Antibody Fv variants against GpW protein

Target, GpW protein: MAYTAADLARIQSAIAKGELEVQYADRKVRYRSIAELREAQTEIVRALDRANPRSRVFRLRHGGKGVR

Starting Fv, heavy and light variable domains: VH: QLQLQESGPGLVKPSETLTLTCTVSGGSISSGLNNWVWIRQPPGKGLEWIGHIYQPEYTNYNPSLKSRVTVSVDTSKNQFSLKLNSVAATDTALYYCARAKIGPRGITDVIWGQGTLVTVSS VL: QSALTQPASVSGSPGQSITISCTGTSSYFGDDYSISWYQQHPGKAPELMIYKVSERPSGVSDRFSGSKSGNTASLTISGLQAEDEADYYCSSSLLIGPWVFGGGTKLTVL

The site lay on the helices of GpW. Heavy CDR2 and light CDR3 covered Ala5, Ala6, Leu8, Ala9 and Gln12, while further contacts ran from Arg38 to Leu48. All structures and binding effects described here were computed, not measured. Numbering is sequential along each chain. Antibody residues are marked heavy or light, and unmarked residues belong to GpW. Each candidate was made from the template, the best design up to that point.

The first candidate combined heavy Y58E and light I96Q. The tyrosine had rested on Ala6 and Ala9, the isoleucine on Leu8, Ala9 and Gln12. With these substitutions, predicted affinity fell. No reliable pose emerged, but polar side chains probably suited this largely nonpolar patch poorly.

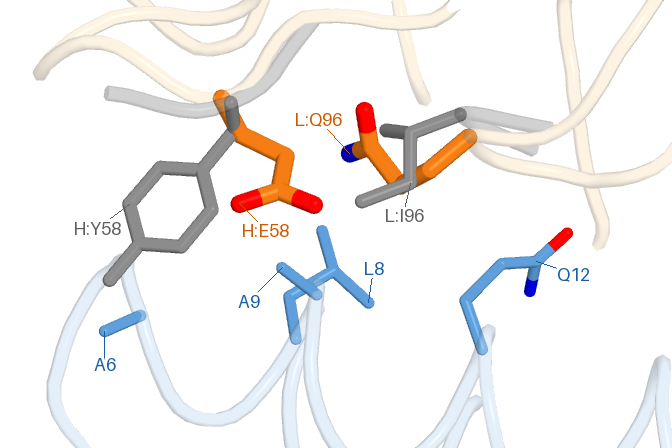
Light I96Q and heavy Y58E near Ala6, Leu8, Ala9 and Gln12, with old side chains gray, new ones orange and target residues blue. These views use one predicted model apiece and draw its polar contacts as dashes; the text follows the consensus of the predictions, so the two can differ.

Heavy P104F came with light G97N. The proline had contacted Val45 and Arg46 and made a backbone hydrogen bond to Thr42, while the glycine grazed Gln12. Following these changes, predicted binding was greatly reduced, and the complex could not be modelled with confidence. Either larger residue may have crowded its loop.

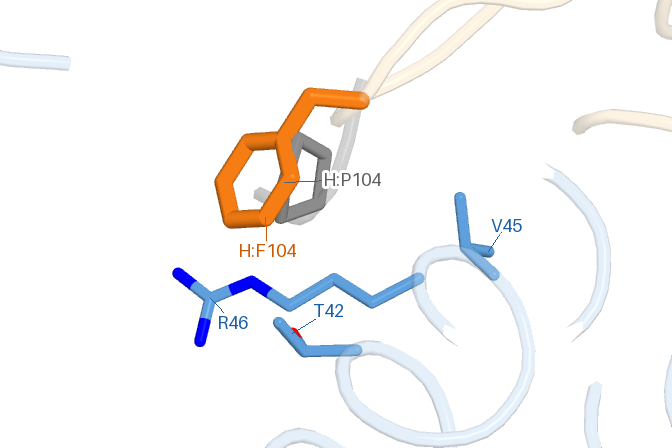
Heavy P104F beside Thr42, Val45 and Arg46.

Light G30L and L94H replaced a glycine without steady contacts and a leucine lying against Gln12. This variant was expected to bind about as tightly as the template, which was kept. The pose shifted: light Leu30 met Lys17 and made a backbone hydrogen bond to Arg38, and light His94 stayed on Gln12. Heavy Tyr54 lost its hydrogen bond to Ala5 and its contact with Leu8, so gains and losses perhaps cancelled.

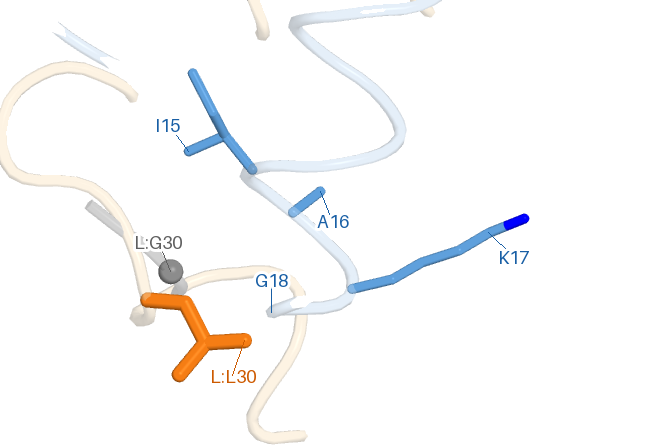
Light G30L with Ile15, Ala16, Lys17 and Gly18.

Heavy I102Y altered a contact with Val45, and light D31Y a position with no consistent partner. With the Fv modified this way, computed affinity dropped sharply. There was no dependable pose to explain this, though a tyrosine may have been too bulky beside Val45.

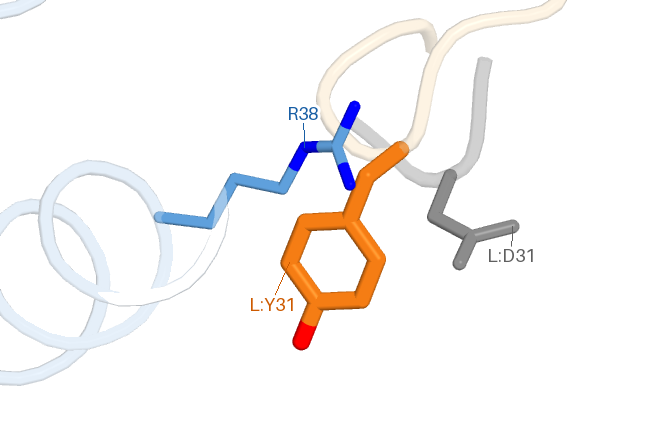
Light D31Y shown with Arg38.

Light D31E and G97I changed the same aspartate and the glycine at the edge of Gln12. After these substitutions, predicted binding was weaker and the pose uncertain. The light CDR3 loop may have needed glycine's small size or backbone freedom.

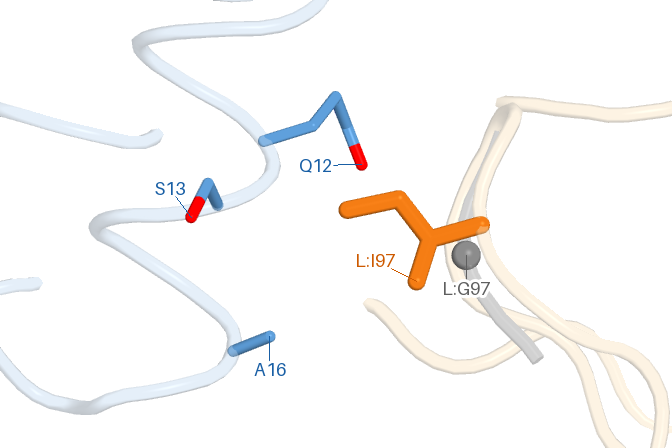
Light G97I near Gln12, Ser13 and Ala16.

Heavy Y54F was paired with light D32Y. The tyrosine had touched Ala5 and Leu8 and hydrogen-bonded to the Ala5 backbone, while the aspartate formed a salt bridge with Arg38. This candidate was predicted to bind more tightly and became the template. Heavy Phe54 gave up the hydrogen bond but added Leu48. Light Tyr32 lay against Ile15, Ile34 and Arg38 and hydrogen-bonded to the Ile34 backbone. Broader nonpolar contact plausibly outweighed the lost salt bridge, though neither substitution was tested alone.

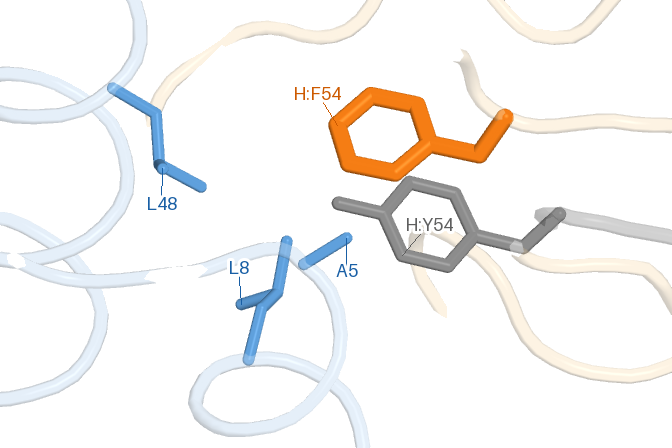
Heavy Y54F among Ala5, Leu8 and Leu48.

Heavy L33R and F54Y replaced a leucine seated on Val45, Leu48 and Asp49 and the phenylalanine on Ala5, Leu8 and Leu48. Through this pair, modelled affinity fell steeply, and no trustworthy pose was found. Tyrosine had fitted heavy position 54 before, so the likelier cause was a charged arginine facing Val45 and Leu48.

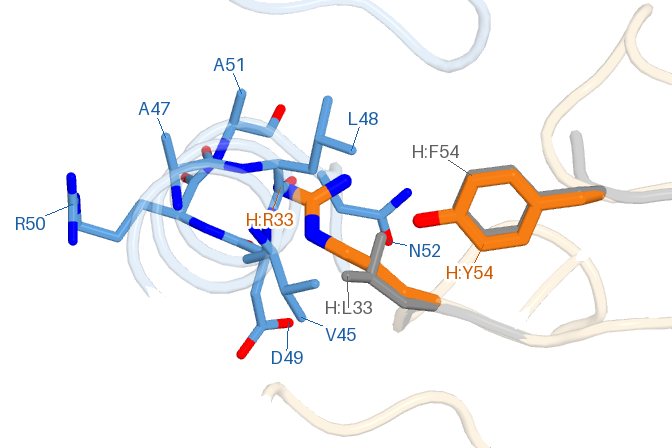
Heavy L33R and F54Y with target residues including Val45, Leu48 and Asp49.

Heavy S31T and L33F were combined with light Y33F. The serine had brushed Asn52 through Ser55, the leucine had covered Val45, Leu48 and Asp49, and the tyrosine had just reached Ala16. Following these substitutions, predicted binding was much reduced. The pose was unresolved, but a rigid ring may have fitted the leucine's place badly despite being nonpolar.

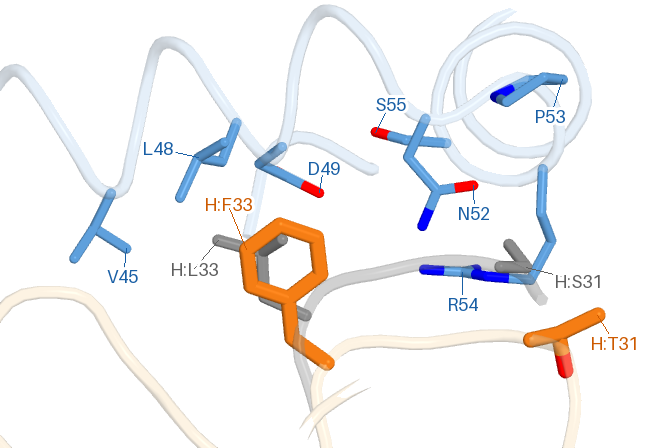
Heavy L33F and S31T near Val45, Leu48, Asp49 and Asn52 through Ser55.

Heavy G103P and light L95Y changed a glycine that skimmed Val45 and a leucine that touched Gln12 and Gln41, with a backbone hydrogen bond to Gln12. The variant was expected to bind far less tightly than the template and could not be placed reliably. Proline may have distorted heavy CDR3, or tyrosine overfilled the space between the glutamines.

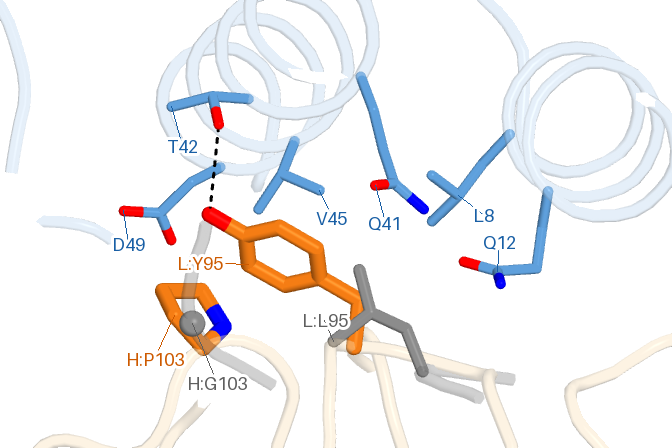
Light L95Y and heavy G103P with target residues including Gln12, Gln41 and Val45.

Heavy L33V joined heavy P104F and light G97N. The leucine had sat on Val45, Leu48 and Asp49, and the glycine near Gln12. In this template the proline touched Thr42 and Val45, and its backbone bonded to Gln41. With all three changes, computed affinity fell a long way, leaving no credible pose. The latter two had already fared badly together, so valine's own effect remained unknown.

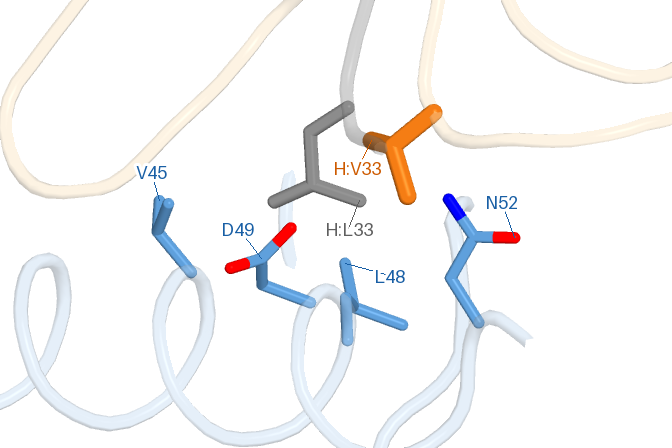
Heavy L33V beside Val45, Leu48, Asp49 and Asn52.

Heavy P104S and R105T replaced that proline and an arginine close to the like charge of Arg38. Afterwards, predicted binding was essentially unaltered, and the template stayed. Heavy Ser104 kept only the Thr42 contact, and heavy Thr105 lightly met Gln41 and Thr42. Relief of charge repulsion may have offset the lost proline contacts.

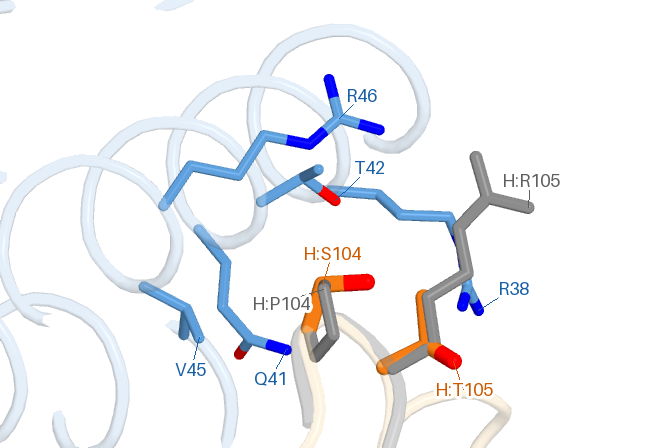
Heavy P104S and R105T with Arg38, Gln41, Thr42, Val45 and Arg46.

Heavy S31K and light L95T changed the serine bordering Asn52 through Ser55 and the leucine on Gln12 and Gln41. This candidate was predicted to bind less tightly than the template. Heavy Lys31 remained peripheral, while light Thr95 hydrogen-bonded to Gln12 but lost the leucine's packing. Heavy Pro104 also lost its hold on Gln41, Thr42 and Val45, suggesting a looser fit along that helix.

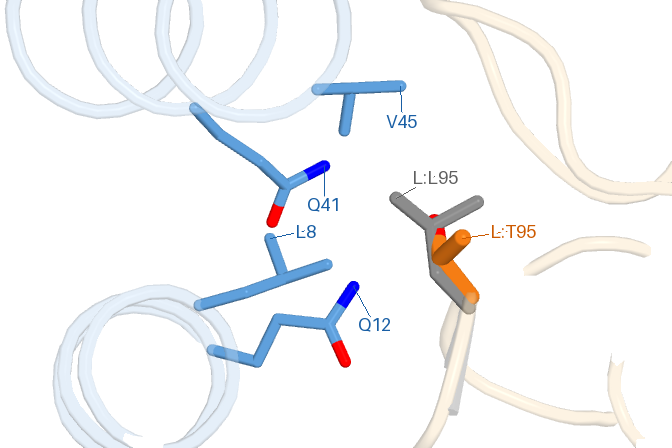
Light L95T near Leu8, Gln12, Gln41 and Val45.

Heavy G32L accompanied heavy F54Y. The glycine had offered only a backbone hydrogen bond to Asn52, and the phenylalanine had touched Ala5, Leu8 and Leu48. With this pair, predicted affinity rose, and both were carried forward. Heavy Leu32 kept the bond and added packing against Asn52, which also gained a hydrogen bond from heavy Ser31. Heavy Tyr54 regained its bond to the Ala5 backbone and contacted Ala5, Leu8 and Ala9. Either set of contacts could have supplied the gain.

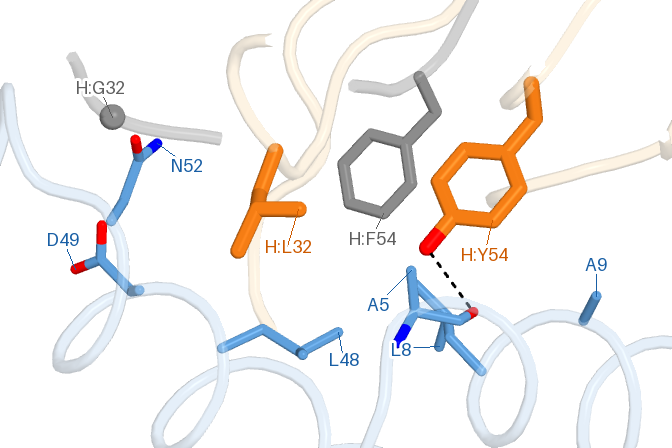
Heavy F54Y and G32L with Ala5, Leu8, Ala9, Leu48, Asp49 and Asn52.

Heavy L33Y and light I96F replaced the leucine on Val45, Leu48 and Asp49 and the isoleucine on Leu8, Ala9 and Gln12, whose backbone also bonded to Gln12. Following these substitutions, modelled binding was far weaker, with no settled pose. One or both positions probably lacked room for an aromatic ring.

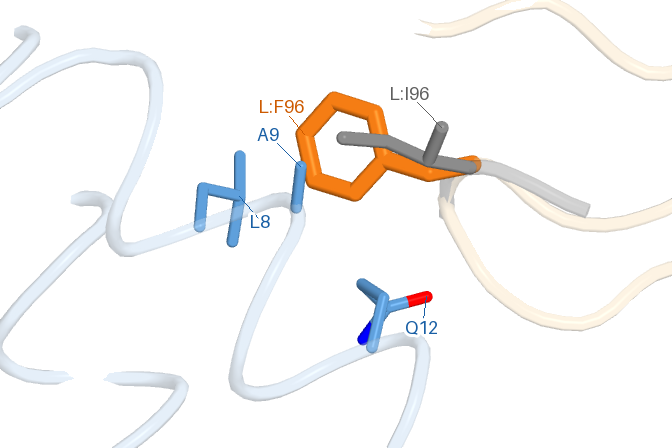
Light I96F beside Leu8, Ala9 and Gln12.

Heavy Q55L and Y58V came with light Y32W. The glutamine had grazed Ala5, and the heavy tyrosine had covered Ala6 and Ala9. The light tyrosine had contacted Ile15, Ile34 and Arg38, bonding to the Ile34 backbone. This variant was expected to bind more tightly and became the template. Light Trp32 lost the hydrogen bond but extended its packing to Leu37 and Gln41, whereas heavy Leu55 and Val58 hardly met the target. The larger ring seemed the likeliest contributor, although it was not tested separately.

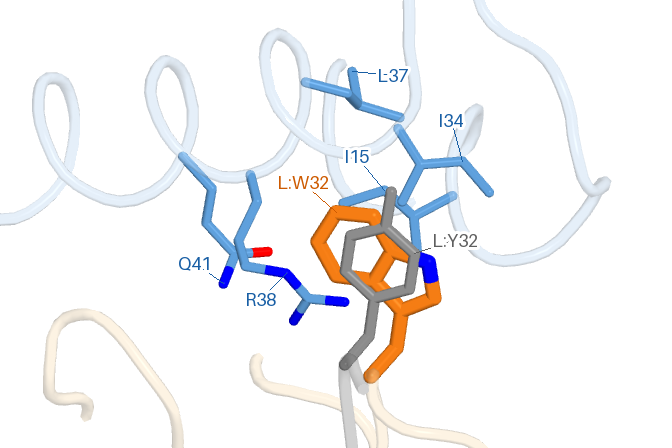
Light Y32W among Ile15, Ile34, Leu37, Arg38 and Gln41.

Heavy L32G and Y54F were combined with light W32Y. The leucine had by now reached Leu48, Ala51 and Asn52, the tyrosine had held Ala5, Leu8 and Ala9, and the tryptophan had spanned Ile15, Ile34, Leu37, Arg38 and Gln41. With these changes, predicted affinity fell, and the template was retained. Heavy Gly32 kept only its backbone bond, and heavy Phe54 exchanged the Ala5 hydrogen bond and Ala9 contact for Leu48. Light Tyr32 recovered its bond to Ile34 but left Leu37 and Gln41. Reduced packing at both ends of the site was a plausible cause.

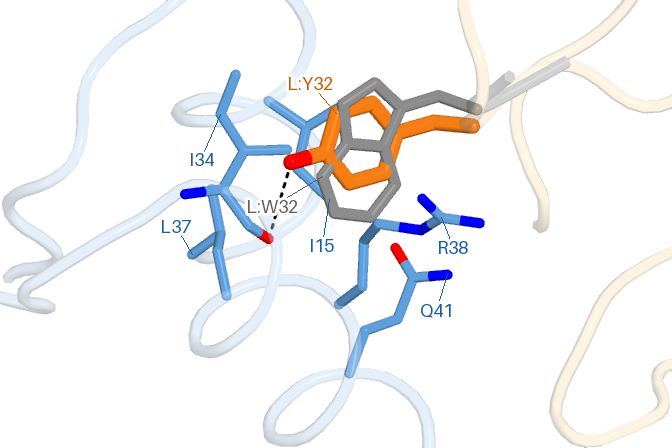
Light W32Y with Ile15, Ile34, Leu37, Arg38 and Gln41.

The best design overall differed from the start by heavy G32L, Q55L and Y58V and light D32W. It had a confidently modelled interface and was predicted to bind far more tightly than the starting Fv.

Its sequence: VH: QLQLQESGPGLVKPSETLTLTCTVSGGSISSLLNNWVWIRQPPGKGLEWIGHIYLPEVTNYNPSLKSRVTVSVDTSKNQFSLKLNSVAATDTALYYCARAKIGPRGITDVIWGQGTLVTVSS VL: QSALTQPASVSGSPGQSITISCTGTSSYFGDWYSISWYQQHPGKAPELMIYKVSERPSGVSDRFSGSKSGNTASLTISGLQAEDEADYYCSSSLLIGPWVFGGGTKLTVL

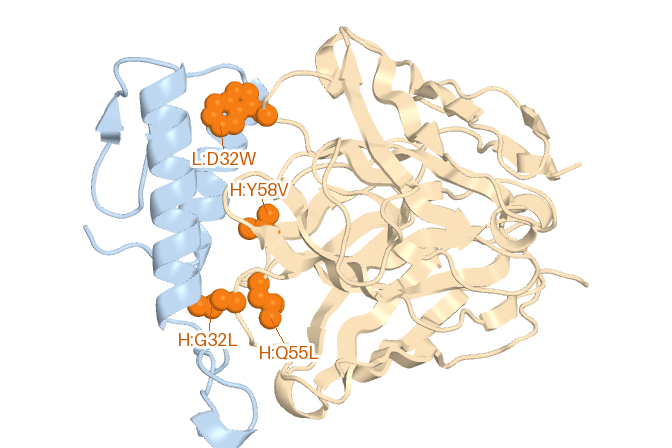
The whole final complex, with GpW pale blue, the Fv pale orange and side chains that differ from the start as orange spheres.

Against GpW, the predictions favored closely fitted nonpolar side chains supported by backbone hydrogen bonds. They favored a large aromatic at light position 32, with tryptophan covering Ile15, Ile34, Leu37, Arg38 and Gln41, and leucine at heavy position 32 beside Leu48, Ala51 and Asn52. Heavy position 54 accepted either tyrosine or phenylalanine over Ala5 and Leu8, with tyrosine in the best design. Aliphatic residues carried the rest: heavy Leu33 on Val45 and Leu48, light Leu95 between Gln12 and Gln41, and light Ile96 on Leu8 and Ala9. Heavy position 104 suited a compact residue near Thr42.

The predictions disfavored candidates that replaced heavy Leu33, light Leu95 or light Ile96, put aromatic rings at heavy positions 102 or 104, or gave up heavy Gly103 or light Gly97. Because every candidate carried several substitutions, these preferences for individual positions remained inferences.